Substitutions in an antibody Fv against a single-stranded DNA-binding protein

The target is single-stranded DNA-binding protein from a Bacillota bacterium.

Target sequence: MNINNITIAGRLTNDPELTFIGDKGTPKATFKLAVNRIGTDKTDFVPVEVFGNQAENCEKYLVKGQVAGVTGSLRIDSWQKDGNWNSRTYVVASSVQFGNKPNGKQEETRDEEPETVPF

Starting Fv, with each chain numbered sequentially: VH: QVQLVQSGAEVKKPGASVKVSCKASGYTDKYDLIHWVRQAPGQRPEWMGWIYLNYDKDKYSQKFQDRVNLTRDTSASTVFMELINLRFEDTAIYYCIRLDLPDPWGQGTLVTVSS VL: EIVLTQSPLSLPVTLGQPASISCRSSQDVRDGLDNTWLNWFQQRPGQSPRRLIYKVSNRDSGVPDRFSGSGSGTDFTLRISRVEAEDIGVYYCMQSLEPPLTFGQGTRLEIK

The two are predicted to dock like this:
């Protein structure tokens, strides 16, 4: 059995950073989501990576403080440096849905696309 | 067959500027990302920045951002690297690179800075 | 910035014998799609660099099969199974995961 699925929503802690990787310059957008723990004042800061056309859209339209919903897979990369183990935990997005902007600016209307948000 | 062809060698005095061209022939995708690196004698290549040929994006190395200007002429399929306020340490071969090519490196442009 | 450290920096080899070059990265060079963006380049004297290997182990078009790449995590190796006279030059590993593109120090391969 192979199940790996993450569905989270929160506010961006930074503007998405767009880079281009590999031979063909595949777009990659990175940002963190501030995801509040229900019933607490604690916040989880979840790194998110987005690839391809969605990555370009994230960089173009998402801003710091904006709400976004992310569905994807959990990744944990581990490596050893100078005898010490290091790891990186992040979500590889399969879809990103744009929410409210921090100043109440309207989201792009083209993407009133229905999200299959929870249930 | 896609190839990167660079402008010819240049000899400059300290304090001058140089502008190296890199013409991309053949297939062009929306993500025509062209990197610039230089290689001083006996040293590893050093990244200077990247620019898109067909998209309005670029990025500069922090080391070079005050002295390098990357520009493009999309109609000529050409990008340019201009380095100003040249110093003796800028003597190097300057390469453009497009990593999606089987032969990703341009032929190189020797820039010699001497009095 | 991702630092690449090569060893050895100088590699004298007898013709027909194997050679190995190590490259260690300061951090993981994987993307979120399980690609590892570690490349190997050959620079013959007086020439521009030529790509030998991309994504750890894939030989570029026209590269002889005596060249092979391997590795995982942050440790990578370029191997030449039988060194020929035309293999003289400097070998660089390079990461293309993210800017700035970074290179190892280079390994000078010489025939002893």
């Amino acid at each position: 059995m192979n199940i790996n699925n993450i569905t989270i929503a929160g506010r961006l802690t930074n503007d998405p950073e767009l880079t281009f990787i590999g031979d063909k310059g595949t777009p990659k957008a990175t940002f963190k989501l501030a995801v509040n723990r229900i019933g607490t004042d604690k916040t989880d800061f979840v790194p998110v990576e987005v690839f391809g056309n969605q990555a370009e859209n994230c960089e173009k339209y998402l801003v710091k403080g904006q709400v976004a919903g992310v569905t994807g897979s959990l990744r944990i990369d581990s490596w050893q440096k100078d005898g010490n183990w290091n790891s990186r935990t992040y979500v590889v997005a399969s879809s990103v849905q744009f929410g409210n902007k921090p100043n109440g600016k309207q989201e792009e209307t083209r993407d009133e696309e229905p999200e299959t948000v929870p249930f | 067959q896609v190839q990167l062809v660079q402008s010819g060698a240049e000899v400059k005095k300290p304090g001058a500027s140089v502008k190296v061209s890199c013409k991309a022939s053949g297939y062009t995708d929306k993500y025509d990302l062209i990197h610039w690196v230089r290689q001083a004698p006996g040293q590893r290549p050093e990244w200077m920045g990247w620019i898109y040929l067909n998209y309005d994006k670029d990025k500069y190395s922090q080391k070079f951002q005050d002295r390098v200007n990357l520009t493009r002429d999309t109609s000529a399929s050409t990008v340019f690297m201009e380095l100003i306020n040249l110093r003796f340490e800028d003597t190097a071969i300057y390469y453009c690179i497009r990593l999606d090519l089987p032969d990703p490196w341009g032929q190189g442009t020797l820039v010699t800075v001497s009095s | 910035e991702i630092v690449l450290t090569q060893s050895p920096l100088s590699l004298p080899v007898t013709l027909g014998q194997p050679a190995s070059i190590s490259c260690r990265s300061s951090q993981d060079v994987r993307d979120g799609l399980d690609n590892t963006w570690l490349n190997w380049f050959q620079q013959r004297p007086g020439q521009s660099p030529r790509r030998l290997i991309y994504k750890v182990s894939n030989r570029d078009s026209g590269v002889p099969d005596r060249f092979s790449g391997s590795g995982s995590g942050t440790d990578f190796t370029l191997r030449i199974s039988r060194v020929e006279a035309e293999d003289i030059g400097v070998y660089y590993c390079m990461q293309s995961l993210e800017p700035p593109l970074t290179f190892g120090q280079g390994t000078r391969l010489e025939i002893k």

All structures and binding outcomes here are computed, not measured.

The first candidate is light-chain L33Y, in CDR-L1, where Leu33 rests against target Phe51. It is predicted to lower affinity. The model cannot place this variant reliably, so contacts offer no explanation, though tyrosine may be too bulky here.

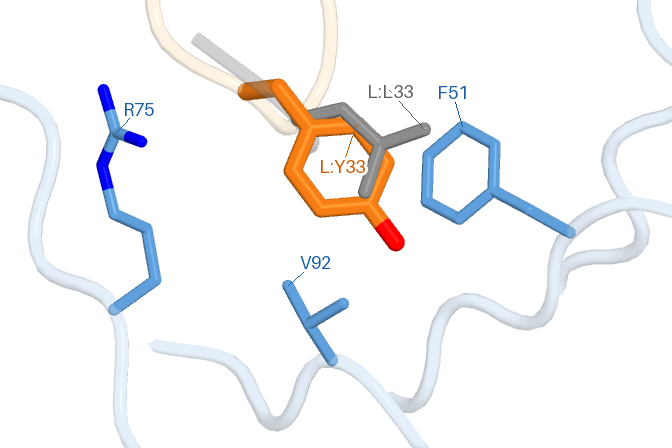
Light-chain L33Y near target Phe51, Arg75 and Val92, with the old side chain gray, the new one orange and target residues blue. Dashes in these pictures mark polar contacts in a single prediction; only those that persist from model to model count as bonds in the text.

Next come heavy-chain Y31F and light-chain P99I. Tyr31, in CDR-H1, lies against target Phe20, Pro27 and Glu56 and hydrogen-bonds to Glu56, while Pro99, in CDR-L3, grazes target Thr19. Predicted affinity stands level with the working design, still the starting Fv. Phe31 keeps the packing without the hydrogen bond, and Ile99 makes no lasting contact, suggesting that the ring matters more than its hydroxyl.

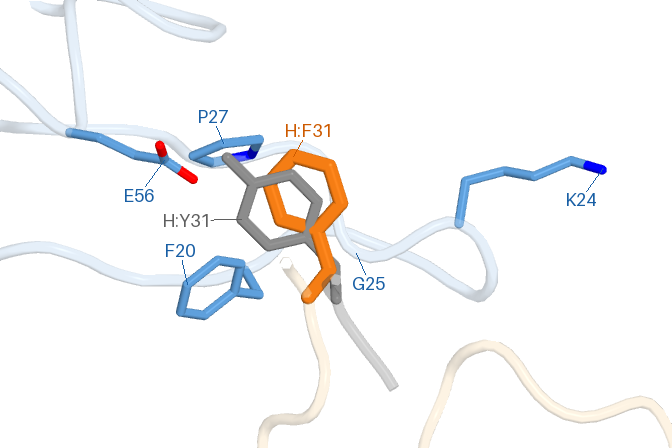
Heavy-chain Y31F with target Phe20, Pro27 and Glu56.

Heavy-chain K59Y, in CDR-H2, is paired with light-chain L33V. Lys59 brushes target Glu17, and Leu33 sits on target Phe51. The pair roughly matches the working design in prediction and is not kept. Tyr59 finds no stable partner, and Val33 meets target Phe119 instead. Light-chain Arg30 gains a hydrogen bond to the target Ser78 backbone, but light-chain Asp34 nears the like-charged target Asp77, so gains and losses may cancel.

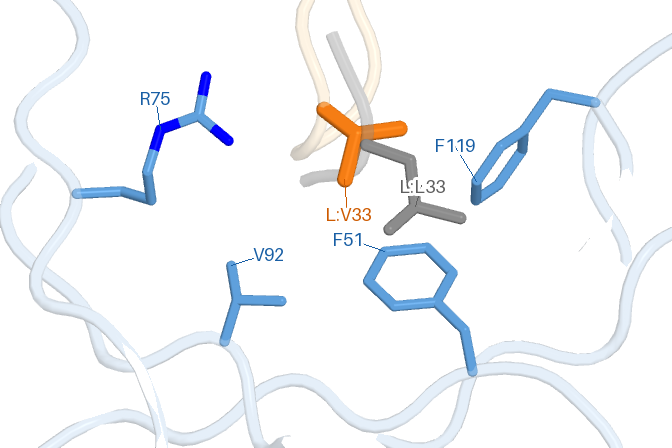
Light-chain L33V with target Phe51, Arg75 and Phe119.

Light-chain G32S changes a CDR-L1 glycine whose backbone hydrogen-bonds to target Glu49 and Arg75. It is predicted to enhance affinity and becomes the working design. Ser32 keeps the Arg75 bond, hydrogen-bonds to Glu49 and nestles against target Phe51 and Tyr90. A small hydroxyl side chain probably fills spare room while satisfying the carboxylate. Elsewhere, light-chain Ser96 gains a hydrogen bond to target Asp23, and repulsion between light-chain Asp28 and target Asp77 disappears.

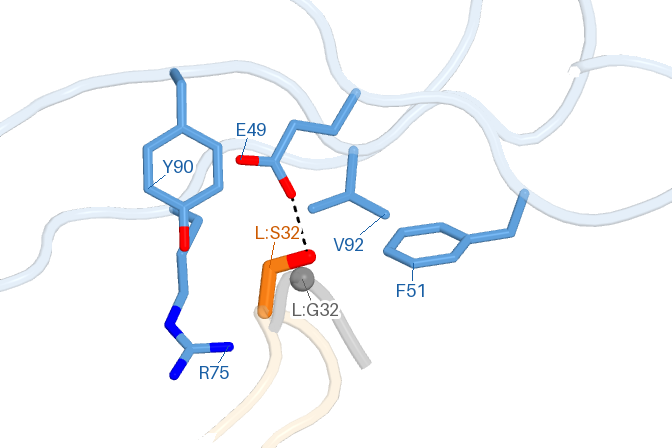
Light-chain G32S with target Glu49, Phe51, Arg75 and Tyr90.

Light-chain S32L replaces that serine, with its links to target Glu49, Phe51, Arg75 and Tyr90. Predicted affinity falls far below that of the working design. No dependable pose emerges, but leucine is plausibly too large and has no side-chain hydrogen bond to offer Glu49.

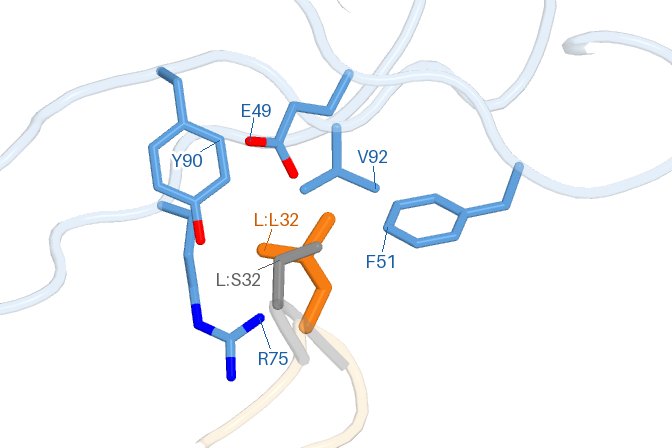
Light-chain S32L with target Glu49, Phe51, Arg75 and Tyr90.

Light-chain L97F alters a CDR-L3 residue that shares a backbone hydrogen bond with target Gly22. It performs about as well as the working design in the model and is set aside. Phe97 only skims target Ile21 and no longer shows that bond, so the ring seems to add little.

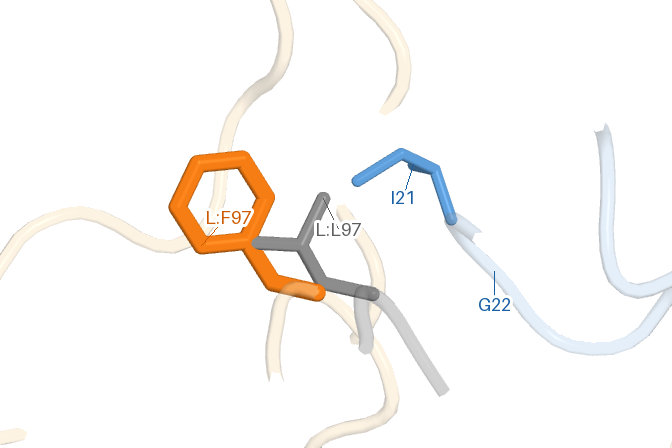
Light-chain L97F with target Ile21 and Gly22.

The next candidate combines light-chain D34E and S96D. Asp34, in CDR-L1, forms a salt bridge with target Arg75, while Ser96, in CDR-L3, hydrogen-bonds to target Asp23 and the Gly22 backbone. The pair is predicted to preserve affinity and is not adopted. Glu34 hardly reaches Arg75, and Asp96 retains only the backbone bond. The two lost side-chain interactions may therefore be dispensable.

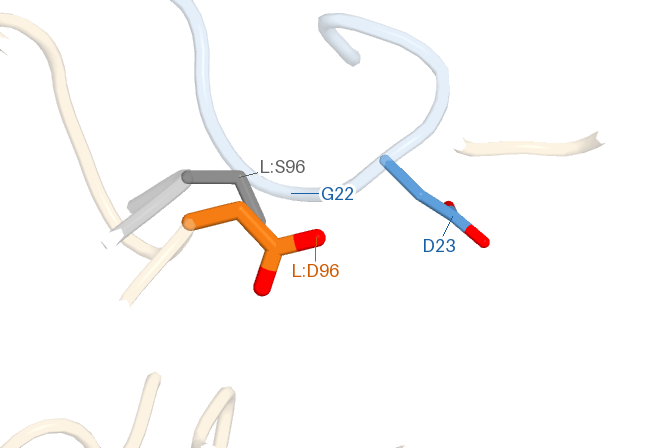
Light-chain S96D with target Gly22 and Asp23.

Heavy-chain Y31F returns, now with heavy-chain Y52F in CDR-H2. In the working design, Tyr31 hydrogen-bonds to target Asn53, and Tyr52 lies on target Phe20 and bonds to the Gly25 backbone. Predicted affinity rises above that of the working design, and both substitutions are carried forward. Phe31 settles on target Pro27, Phe52 stays on Phe20, and heavy-chain Lys57 joins it there. This nonpolar patch may prefer plain rings to hydroxyls that are costly to bury, although neither substitution is tested alone.

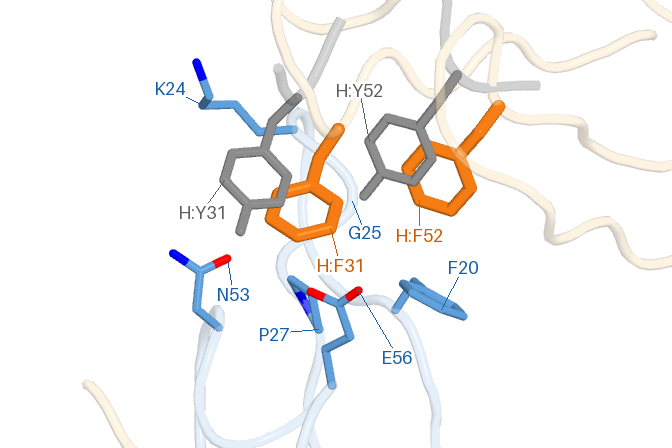
Heavy-chain Y31F and Y52F with target Phe20, Gly25, Pro27 and Asn53.

Heavy-chain T28S trims a CDR-H1 residue with no consistent target contact. Its modelled performance matches the working design, so Thr28 stays. Ser28 is equally uninvolved, which likely explains the result, though heavy-chain Phe52 now also touches target Gly25.

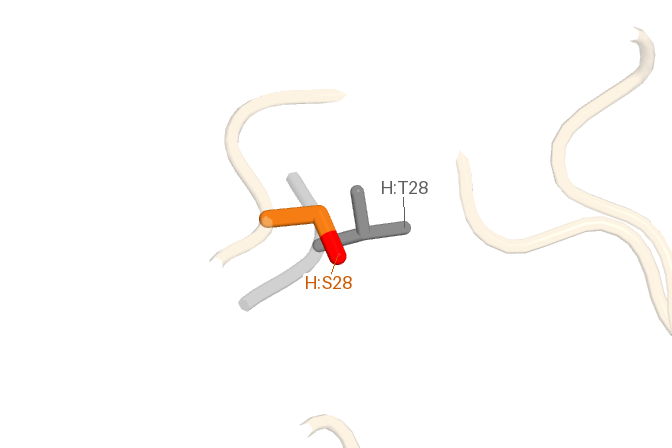
Heavy-chain T28S, with no target residue close enough to draw.

Light-chain P99G removes the CDR-L3 proline, which at this stage just grazes target Phe20. It is predicted to improve affinity and joins the working design. Gly99 has no regular contact with the target, so contacts do not explain the gain. Glycine might let the loop relax in a way that proline, or the isoleucine tried earlier, would not.

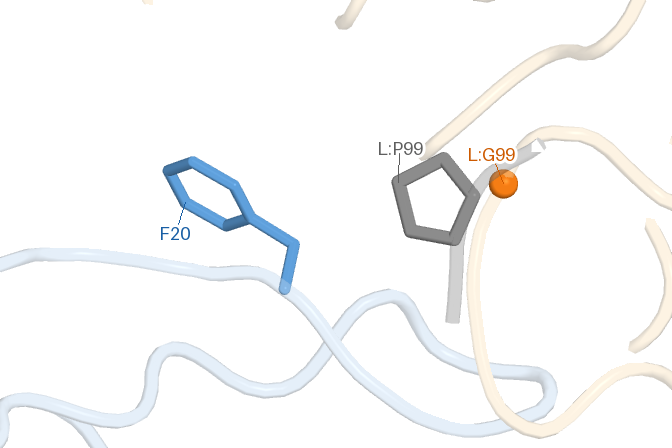
Light-chain P99G with target Phe20.

Heavy-chain L33I and F52I come together. Leu33, in CDR-H1, touches target Gly25, and Phe52 covers target Phe20 and Gly25. Computed affinity drops below that of the working design. Ile33 reaches both target residues, while Ile52 keeps only Phe20. Heavy-chain Phe31 and light-chain Glu98 gain packing, but light-chain Arg30 approaches the like-charged target Arg75. Losing the flat ring at 52 may hurt, though the two effects cannot be separated.

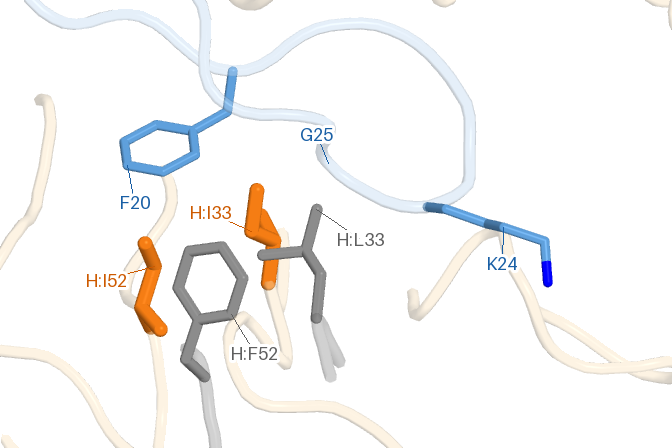
Heavy-chain L33I and F52I with target Phe20, Lys24 and Gly25.

Heavy-chain F52W and L99F enlarge Phe52, on target Phe20 and Gly25, and the CDR-H3 residue Leu99, on target Asp23. The pair is predicted to underperform the working design. Both new rings keep the same partners. Asp23 loses its hydrogen bond with light-chain Ser96, while its backbone gains one with heavy-chain His35. The contacts give no clear cause, but the added bulk may crowd this target loop.

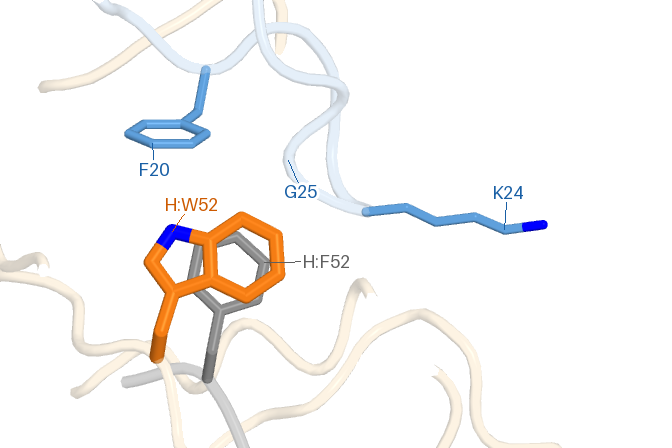
Heavy-chain F52W with target Phe20, Lys24 and Gly25.

Light-chain S32N revisits the serine that hydrogen-bonds to target Glu49 and Arg75 and touches Tyr90. It is predicted to weaken binding sharply. Asn32 keeps the backbone bond to Arg75 and meets target Phe51, but loses Glu49 and Tyr90. Light-chain Asp31, Leu33 and Ser96 also lose their contacts with target Ile21, Phe51 and Gly22, respectively. Since polar asparagine and nonpolar leucine both fare much worse, while glycine is tolerated, size is the likely limit.

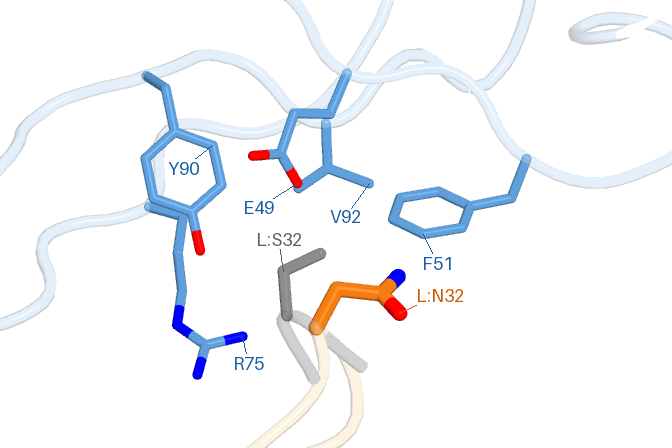
Light-chain S32N with target Glu49, Phe51, Arg75 and Tyr90.

Light-chain R30L swaps a CDR-L1 arginine that currently has no stable target partner. Expected affinity is about level with the working design, which stays unchanged. Leu30 only brushes target Arg75, suggesting a peripheral position.

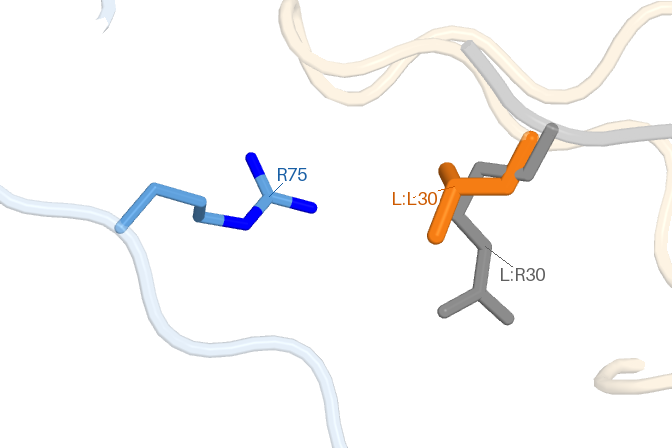
Light-chain R30L with target Arg75.

Heavy-chain Y55T is combined with light-chain S96T. Tyr55, in CDR-H2, leans on target Phe20 and Glu56, and Ser96 bonds to target Gly22 and Asp23. The pair falls short of the working design in prediction. Thr96 keeps both bonds, but Thr55 loses touch with the target. Heavy-chain Lys30 also loses its salt bridge to Glu56, and heavy-chain Leu33 leaves target Gly25. The missing ring is the likelier cause, though it is not isolated.

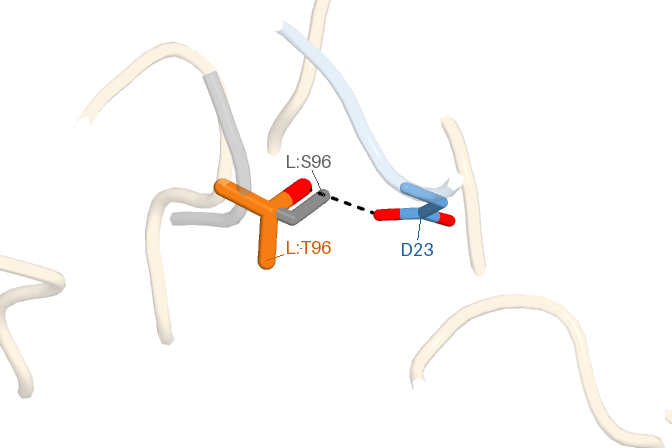
Light-chain S96T with target Asp23.

Heavy-chain L33E puts a charge in place of the leucine resting on target Gly25. It is predicted to reduce affinity greatly. The binding pose shifts, and Glu33 holds no lasting contact. A carboxylate probably suits this largely nonpolar spot poorly, especially with target Asp23 in the same loop.

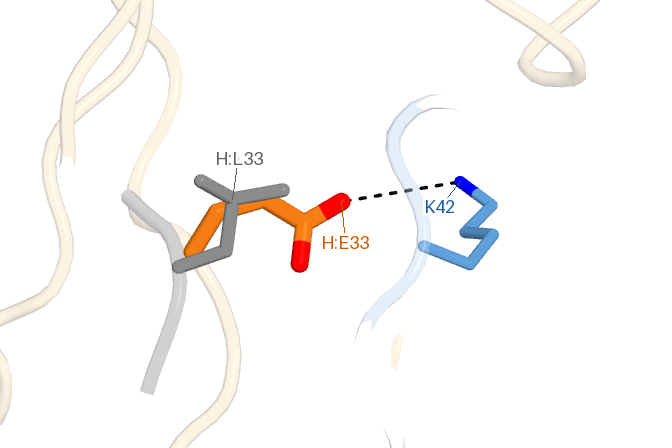
Heavy-chain L33E with target Lys42, with the previous binder superimposed on the new pose.

The best design overall carries heavy-chain Y31F and Y52F plus light-chain G32S and P99G. It is predicted to bind far better than the starting Fv, with moderate confidence in the modelled interface.

Final sequence: VH: QVQLVQSGAEVKKPGASVKVSCKASGYTDKFDLIHWVRQAPGQRPEWMGWIFLNYDKDKYSQKFQDRVNLTRDTSASTVFMELINLRFEDTAIYYCIRLDLPDPWGQGTLVTVSS VL: EIVLTQSPLSLPVTLGQPASISCRSSQDVRDSLDNTWLNWFQQRPGQSPRRLIYKVSNRDSGVPDRFSGSGSGTDFTLRISRVEAEDIGVYYCMQSLEGPLTFGQGTRLEIK

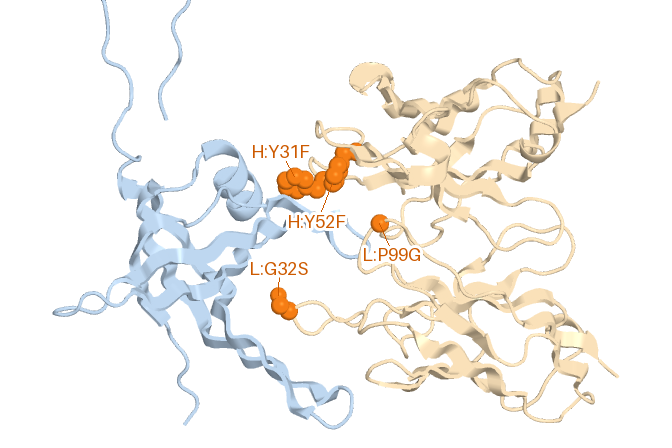
The final complex, with the target pale blue, the binder pale orange and side chains that differ from the start as orange spheres.

Around target Phe20, Gly25 and Pro27, the predictions favor an aromatic, mostly nonpolar heavy-chain surface: phenylalanine at 31 and 52, leucine at 33, and the existing Trp50 and Tyr55, with Lys30 pairing with target Glu56. The target's Gly22 to Lys24 loop is held by heavy-chain Leu99 and Asp100, light-chain Trp37, and hydrogen bonds from light-chain 96 and 97. Glycine is preferred at light-chain 99, possibly for loop shape. At target Glu49, Arg75 and Tyr90, the predictions favor a small hydrogen-bonding serine at light-chain 32, beside a modest aliphatic residue at 33 on target Phe51. They argue most strongly against residues larger than serine at light-chain 32 and a negative charge at heavy-chain 33. Tyrosine at light-chain 33 is also disfavored and, on the weaker evidence of paired substitutions, so are losing the rings at heavy-chain 52 or 55 and adding bulk at heavy-chain 52 and 99.